# Designing a minibinder for a DUF4232 domain-containing protein

The target is a DUF4232 domain-containing protein from Actinomycetes.

Target sequence: MNTTPAGTRRPSLPATGLLLTALGLLTACTTAPPHRPSPAPSRTSPSASACPESGLTVREGQIDAVMGLRVLTVELHNCGTRPRTVNGYPDVRVLDDDREPLDVETVHGLSSVATLDEVDTAPEPVGLEPGEKAVARLAWKNRVTDSTVPATDGSYLDIAPTEGEDRQTVEILVDLGTTGRLGTSAWGRPSEE

Starting binder sequence: YDEQFEEQYRKYLDEYQRFLQQQRRGGKGNKLLKRVSMDDEMREFRQQYQFYREYFEEQRRRR

This is the structural model for those sequences.
Amino acid sequence: MNTTPAGTRRPSLPATGLLLTALGLLTACTTAPPHRPSPAPSRTSPSASACPESGLTVREGQIDAVMGLRVLTVELHNCGTRPRTVNGYPDVRVLDDDREPLDVETVHGLSSVATLDEVDTAPEPVGLEPGEKAVARLAWKNRVTDSTVPATDGSYLDIAPTEGEDRQTVEILVDLGTTGRLGTSAWGRPSEE
Amino acid sequence: YDEQFEEQYRKYLDEYQRFLQQQRRGGKGNKLLKRVSMDDEMREFRQQYQFYREYFEEQRRRR
Repeated sequence: MNTTPAGTRRPSLPATGLLLTALGLLTACTTAPPHRPSPAPSRTSPSASACPESGLTVREGQIDAVMGLRVLTVELHNCGTRPRTVNGYPDVRVLDDDREPLDVETVHGLSSVATLDEVDTAPEPVGLEPGEKAVARLAWKNRVTDSTVPATDGSYLDIAPTEGEDRQTVEILVDLGTTGRLGTSAWGRPSEE
Repeated sequence: YDEQFEEQYRKYLDEYQRFLQQQRRGGKGNKLLKRVSMDDEMREFRQQYQFYREYFEEQRRRR
């Protein structure tokens, strides 16, 4: 049972709808009552909070845009202590604000989304020593071509390093318009530049 | 729904202005500009612009 605080200012409003205390979040050590746990860590660097048991953590890299085309680099870091090898594609889902999956088709190959100067590369094994990273790219278009359906905006990417692995969430706007499709490259080594 | 498309249209115009500025700078800082088929992207841009223009013109006639 969680209580929330109230406020009475207007315009606005009041807090009547909130009826609760300034302890909406309570605290002290915030949520101290036998509350399981609030880990204390800051969320400034999400990928830094813990290394998964797999030893592989997903981080957001650079995003570029040209008109409605977005291309996001996703990084896969070996934050563990043993060498790891990945071979394949990130397994990606797009989630809404409530972290529920949106009906977005994820496909292998960036060519399904945009014509690029490079061709899609088939997966090959990528060895990662502790401290190394692999990269993959995700591409989508924010294009609206159907006024009878709402545009899709995702709030998270939910990514497993490969199919079957535990998923990790990246908070990022995924603005698909009405296109309904997101393409992925295979994992590869970072380019030198 | 109309507010959704108005917001999308404003974002779309803002992205176009950023694109023009990047072109005047020779594409610095955006490696994607050199990797896309510019003919394809410009064709889609024009189609998207026309879609919004026709949508908002139709909405005006219905008011």

All structures and binding effects described here are computed predictions; none has been measured.

## E to D at position 41, E to N at position 44

What is the net effect on binding when the starting design, the first parent, takes these changes?

Prediction: A large net loss, so the parent stays.

In the parent's third helix, E41 forms a salt bridge with the target's K141, and E44 with both K141 and R143. The variant has no reliable modelled pose. Both replacements are shorter and asparagine is uncharged, so they probably pair poorly with this positive patch.

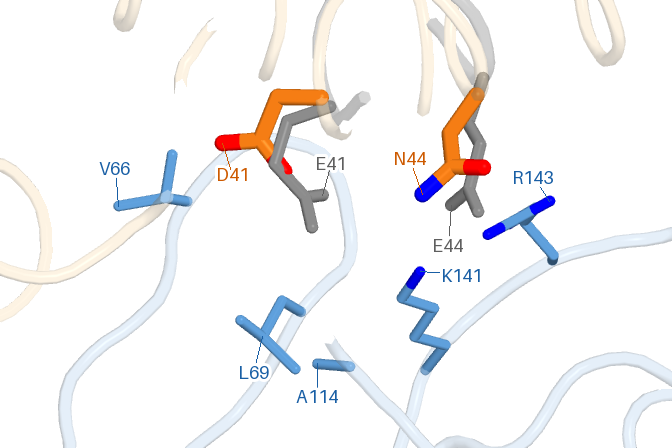
E to D at position 41 and E to N at position 44 near the target's K141 and R143, with old side chains gray, new ones orange and target residues blue. Throughout, dashed lines are the polar contacts of just the one model drawn; the text goes by what most predictions agree on, which may be fewer bonds.

## F to L at position 5, E to W at position 15

Would this variant bind less well than the parent?

Prediction: No, about as well. The parent stays.

In the first helix, L5 keeps phenylalanine's contact with the target's S147 but loses V144. W15 trades a salt bridge with the target's R70 for packing against A65 and R70 and a hydrogen bond to D175. Gains and losses may cancel.

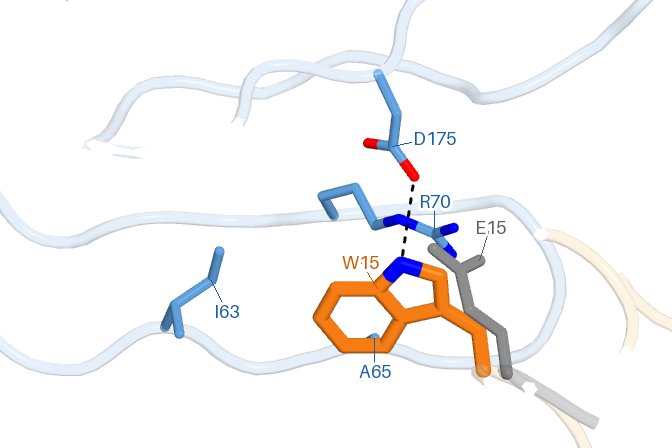
E to W at position 15 beside the target's A65, R70 and D175, with the parent laid onto the new pose.

## K to E at position 31, D to F at position 40

Which direction does binding move with these changes?

Prediction: Downward, so neither is kept.

The parent's K31, in the second helix, pairs with the target's E193, while D40, in the third, hydrogen-bonds to T115. The variant cannot be placed with confidence. Glutamate might repel E193, and phenylalanine's side chain cannot make that hydrogen bond; either could be responsible.

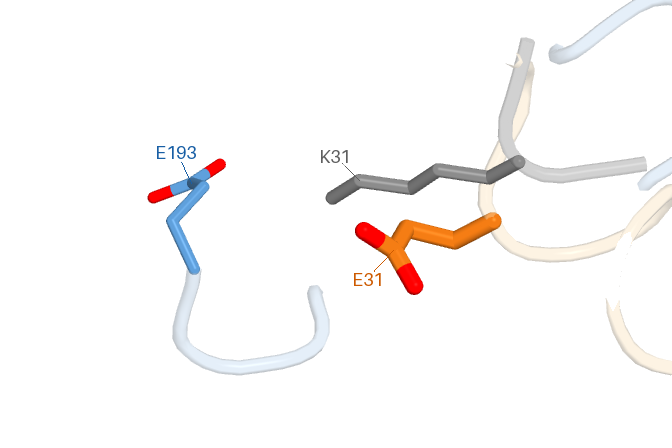
K to E at position 31 beside the target's E193.

## F to M at position 5, S to N at position 37

Is the interaction with the target likely to be reinforced by this pair?

Prediction: Yes, likely reinforced. This variant becomes the parent.

M5 lies against the target's V144 and S147, as phenylalanine did. In the binder's loop, N37 preserves serine's packing and backbone hydrogen bond with the target's T115. The binder's M42 gains contact with the target's M67, but the contacts do not reveal which change helps.

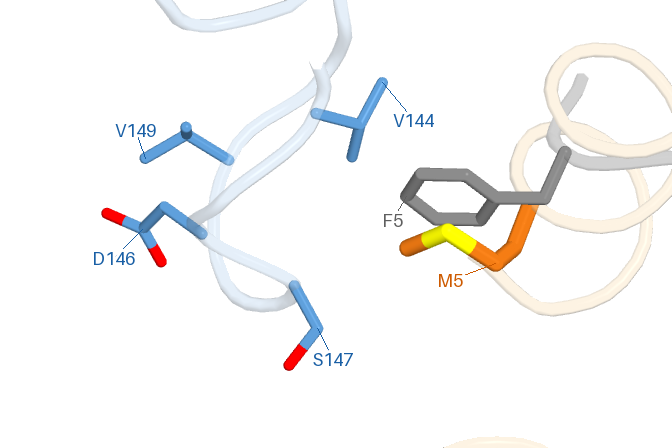
F to M at position 5 near the target's V144 and S147.

## Q to F at position 4, Q to W at position 8

Is binding better after these changes, or not?

Prediction: Not. It is far worse, and the parent stays.

In the parent's first helix, Q4 only grazes the target's P150, while Q8 rests on V144 and A151. No dependable pose emerges for the variant. Two rigid aromatic side chains, one helical turn apart, may be hard to accommodate here.

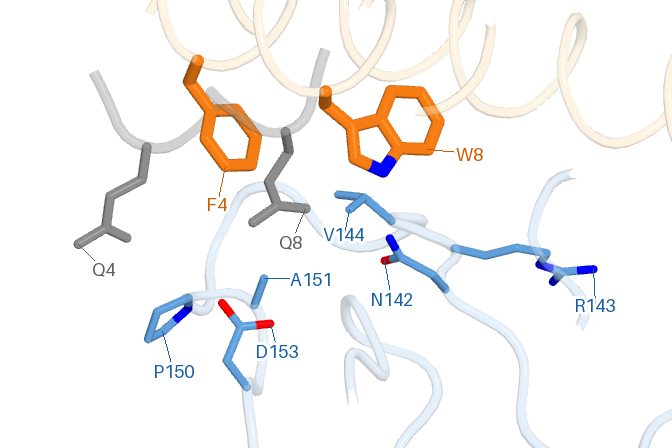
Q to F at position 4 and Q to W at position 8 near the target's V144, P150 and A151, with the variant laid onto the parent's pose.

## Q to E at position 4, F to H at position 45

What is the net effect on binding of moving to the E4/H45 variant?

Prediction: A net gain. Both changes carry forward.

E4 makes no lasting target contact, and H45, in the third helix, lies against the target's M67 as phenylalanine did. The binder's Y16, F19 and N30 gain packing on the target's M67, V66 and D64 respectively, while its K11 loses a salt bridge and Y52 a packing contact. The benefit may come from this resettling.

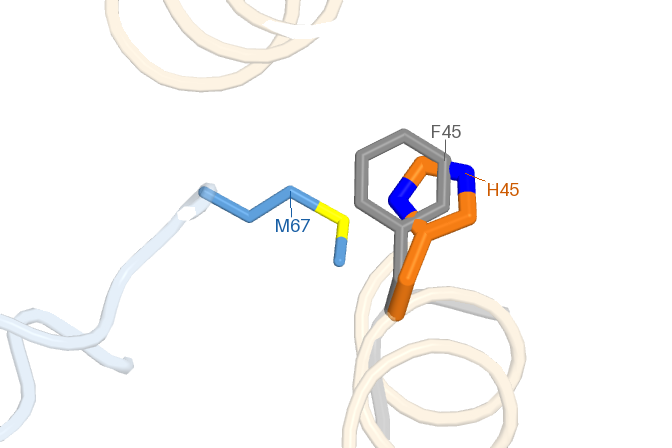
F to H at position 45 beside the target's M67.

## L to F at position 32, V to N at position 36

Would the F32/N36 variant bind less well than the parent?

Prediction: Yes, much less well. It is set aside.

L32, in the second helix, nestles among the target's D64, A65, V66, L69 and V71. F32 keeps only D64 and V71, reaching R137 and D117 instead, which suggests the ring fits this largely nonpolar site badly. In the loop, N36 loses valine's faint contacts, and the binder's N30 and R35 lose hydrogen bonds to the target's backbone.

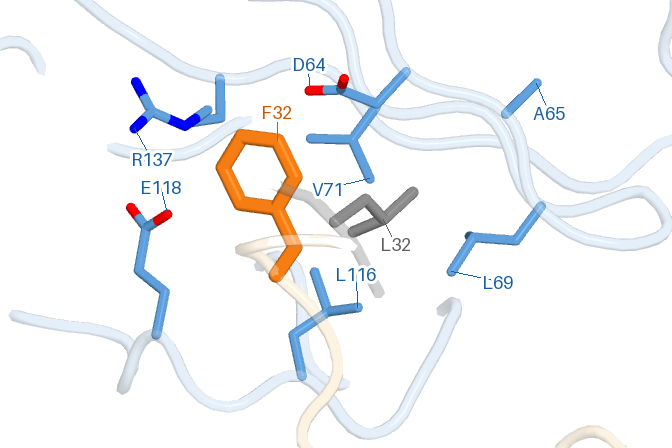
L to F at position 32 among the target's D64, A65, L69, V71 and R137.

## Q to R at position 8, R to V at position 18

Which direction does binding move with this pair?

Prediction: Upward. This variant becomes the parent.

Q8 packed on the target's V144; R8 instead rests on A151 and forms a salt bridge with D153. A long, positive side chain suits that acidic neighbour and plausibly explains the gain. Position 18, also in the first helix, has no stable target contact before or after, though an indirect contribution is possible.

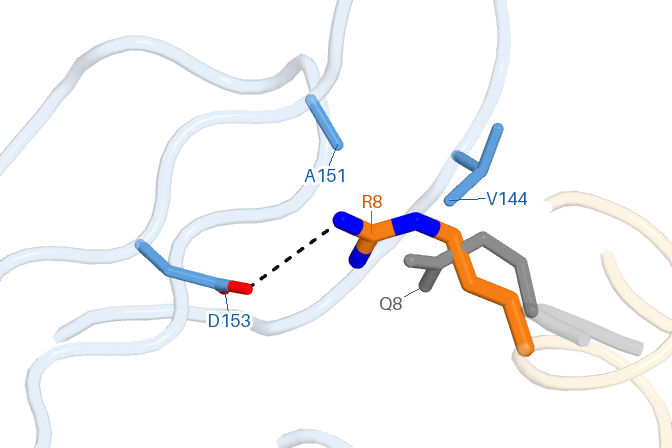
Q to R at position 8 near the target's V144, A151 and D153.

## E to M at position 15, N to H at position 37

Is the interaction likely to be reinforced by these changes?

Prediction: No, likely undermined. The parent stays.

M15 gives up the salt bridge with the target's R70 and settles on M67, G68 and N142, while H37 keeps the T115 contacts. The earlier W15 variant lost that bridge without a predicted penalty, but made a new hydrogen bond. Here the binder's R8 also loses its bridge to D153, which may add to the cost.

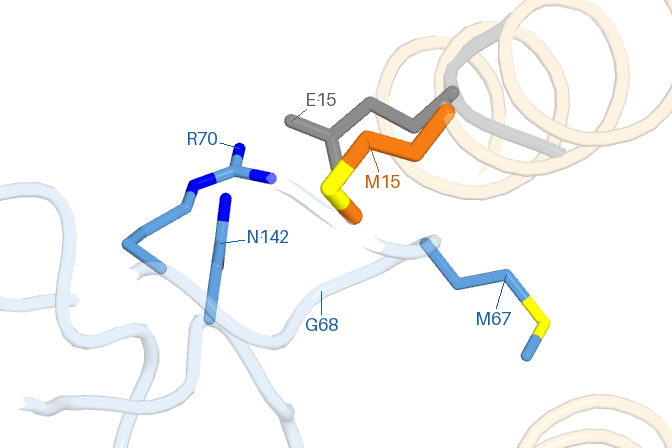
E to M at position 15 near the target's M67, G68, R70 and N142, with the parent laid onto the new pose.

## M to Y at position 5, E to L at position 41

Is binding better in the Y5/L41 variant, or not?

Prediction: Not. It is worse, so neither change is kept.

Y5 retains the target's V144 but loses S147. L41 exchanges the salt bridge with the target's K141 for packing on V66 and M67, and the binder's M42 loses its own M67 contact. The new nonpolar contacts apparently do not cover these losses.

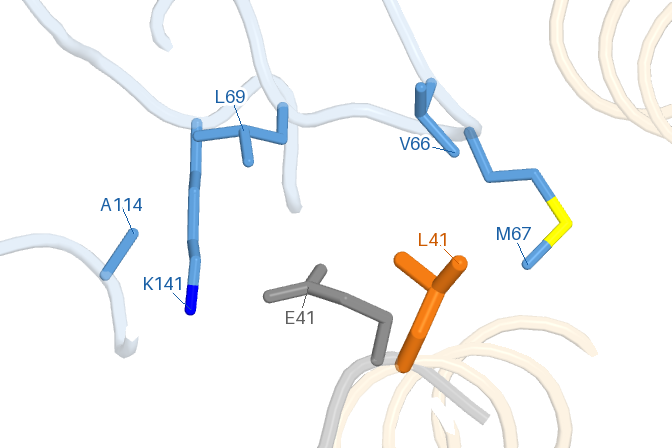
E to L at position 41 near the target's V66, M67 and K141.

## E to Y at position 44, Y to M at position 52

What is the net effect on binding when the parent takes these changes?

Prediction: A large net loss. The parent stays.

Y44 still lies against the target's K141 and R143 but, being neutral, forms neither of glutamate's salt bridges. Further along the third helix, M52 packs on the target's V144, which tyrosine only brushed. The missing charge is the likelier cause.

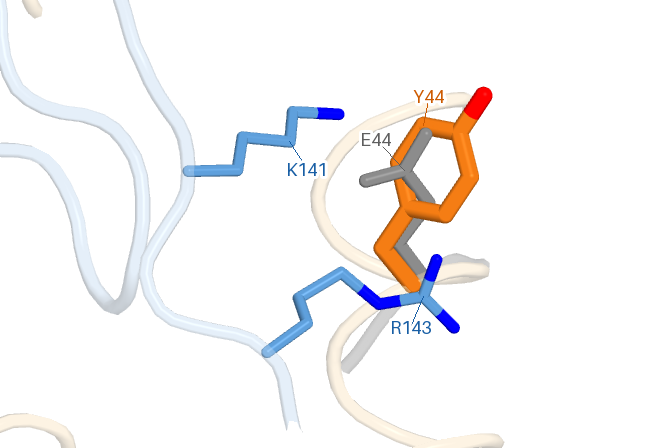
E to Y at position 44 beside the target's K141 and R143.

## G to H at position 29, R to Y at position 35

Would this variant bind less well than the parent?

Prediction: No, about as well. Neither change is kept.

In the loop, H29 makes only glancing contact, as glycine did. Y35, in the second helix, keeps the backbone hydrogen bond to the target's D117 and packs on V119. It loses arginine's salt bridge with the target's E118 but also escapes the like charge of R137, perhaps an even trade.

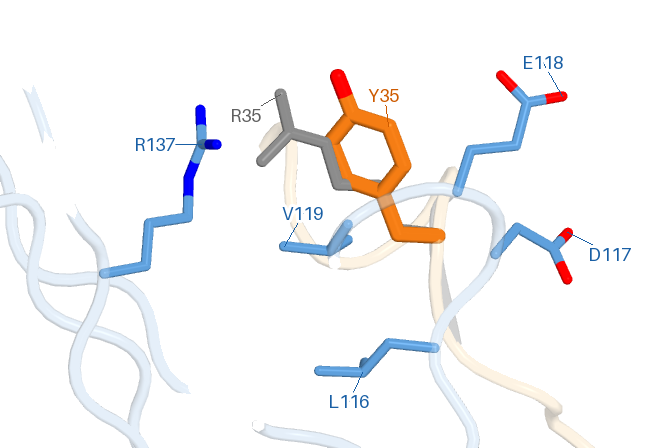
R to Y at position 35 near the target's D117, E118, V119 and R137.

## K to P at position 31, V to I at position 36

Which direction does binding move with these changes?

Prediction: Nowhere; it stays roughly flat. The parent stays.

P31 swaps lysine's hydrogen bond with the backbone of the target's E193 for packing on D64. I36 rests on the target's V66, which valine scarcely reached. Lysine therefore looks dispensable, so its removal alone probably does not explain the E31/F40 result.

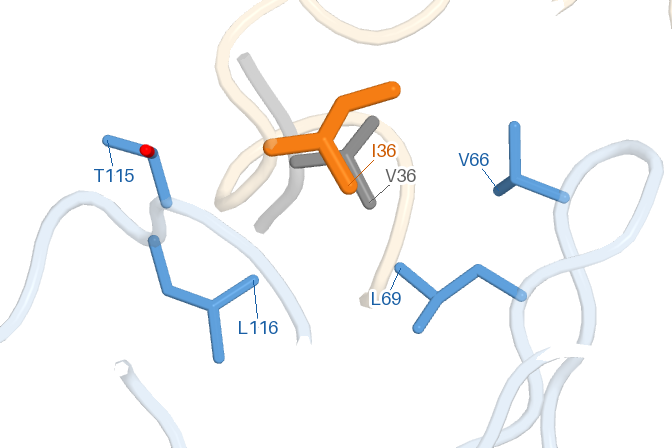
V to I at position 36 near the target's V66, L69, T115 and L116.

## F to L at position 19, Y to L at position 55

Is the interaction likely to be reinforced by the two leucines?

Prediction: No, likely severely undermined. Both are discarded.

L19, in the first helix, still meets the target's V66 and M67, and L55, in the third, still meets S147. Unchanged partners leave the drop unexplained, though the broad aromatic rings may cover these surfaces, or support the binder's fold, better.

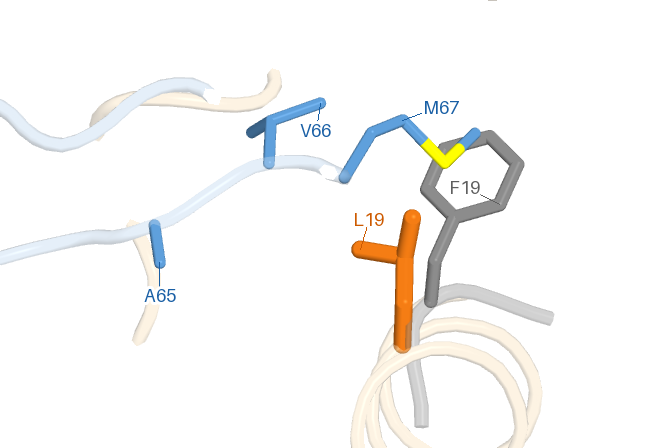
F to L at position 19 beside the target's V66 and M67.

## L to N at position 33, Q to F at position 47

Is binding better after this pair, or not?

Prediction: Not. It is far worse, and the parent stays.

L33, in the second helix, packs on the target's V66, which the polar N33 hardly reaches. In the third helix, F47 loses only a faint contact with the target's R143, and the binder's M42 parts from M67. Poorer nonpolar cover of V66 and M67 is a plausible cause.

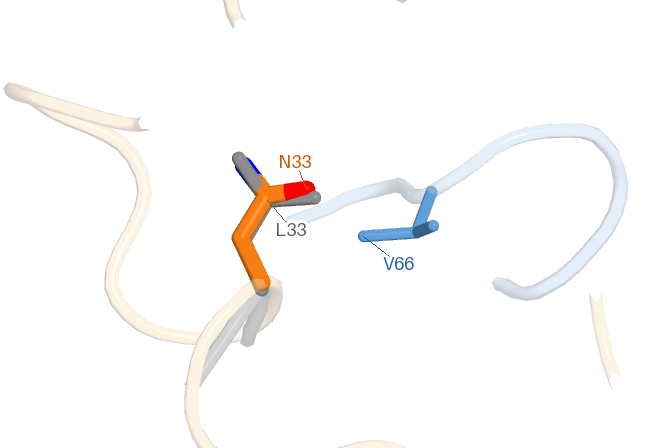
L to N at position 33 beside the target's V66.

## M to R at position 5, E to Y at position 41

What is the net effect on binding of moving to the R5/Y41 variant?

Prediction: A large net loss. It is set aside.

R5 leaves the target's V144 and hydrogen-bonds to the backbone of S147 and V149. Y41 abandons the target's K141 for packing on V66 and M67 and a hydrogen bond to M67's backbone. All three variants replacing E41 are predicted to bind worse, suggesting its salt bridge matters, although each carries a second change.

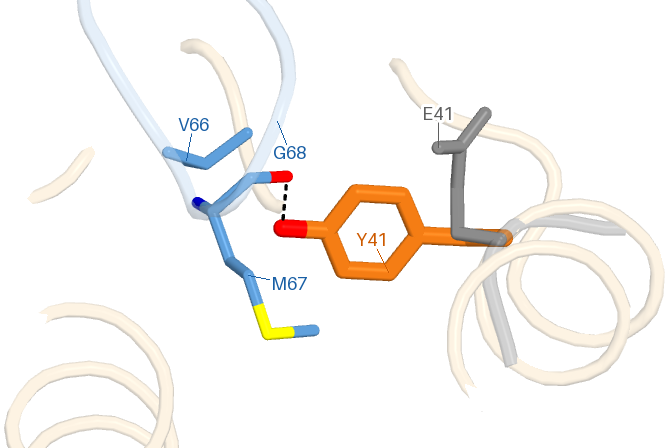
E to Y at position 41 near the target's V66, M67 and G68, with the parent laid onto the new pose.

## V to I at position 36, Q to N at position 48

Would the I36/N48 variant bind less well than the parent?

Prediction: Yes, less well. The parent stays.

I36 again reaches the target's V66. N48, in the third helix, keeps the R143 contact and the hydrogen bond to the backbone of the target's V144, but no longer packs on V144. Since I36 was tolerated alongside P31, the shorter side chain at 48 is the likelier cause.

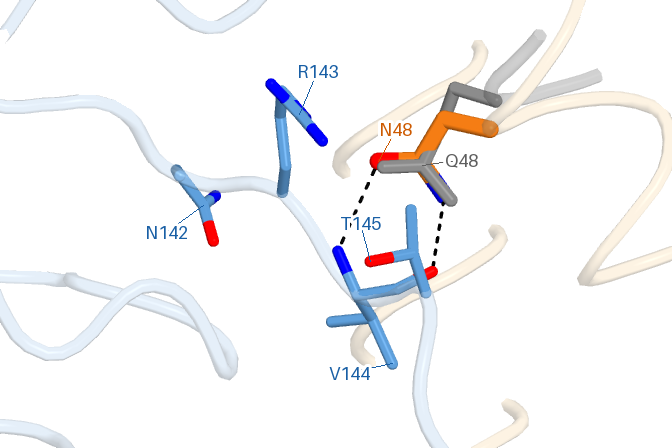
Q to N at position 48 beside the target's R143 and V144.

## What this target wants from a binder

The best design carries E4, M5, R8, V18, N37 and H45. It is predicted to bind far better than the start, with a confidently modelled interface.

Final binder sequence: YDEEMEERYRKYLDEYQVFLQQQRRGGKGNKLLKRVNMDDEMREHRQQYQFYREYFEEQRRRR

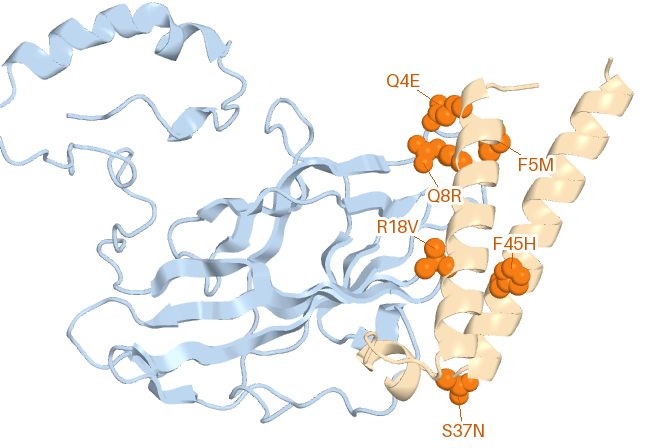
The final complex, with the target pale blue, the binder pale orange and side chains that differ from the start as orange spheres.

The changes all came in pairs, so single-position lessons are inferences. The predictions favor matched charges: binder glutamates at 41 and 44 facing the target's K141 and R143, and arginine at 8 facing D153. They also favor nonpolar cover around the target's V66 and M67, from the binder's L32, L33 and F19, supported by Y16, M42 and H45.

Along the target's V144 to S147 loop, the modelled interface relies on flexible M5, long polar Q48, and aromatic F51 and Y55. Binder positions 35 and 37 make backbone hydrogen bonds that survive side-chain changes, and 29, 31 and 35 appear to leave some freedom.

The predictions argue against shortening or neutralizing the two glutamates, shortening Q48, placing rings at 32 or at 4 and 8 together, making 33 polar, and replacing both aromatics at 19 and 55 with leucine.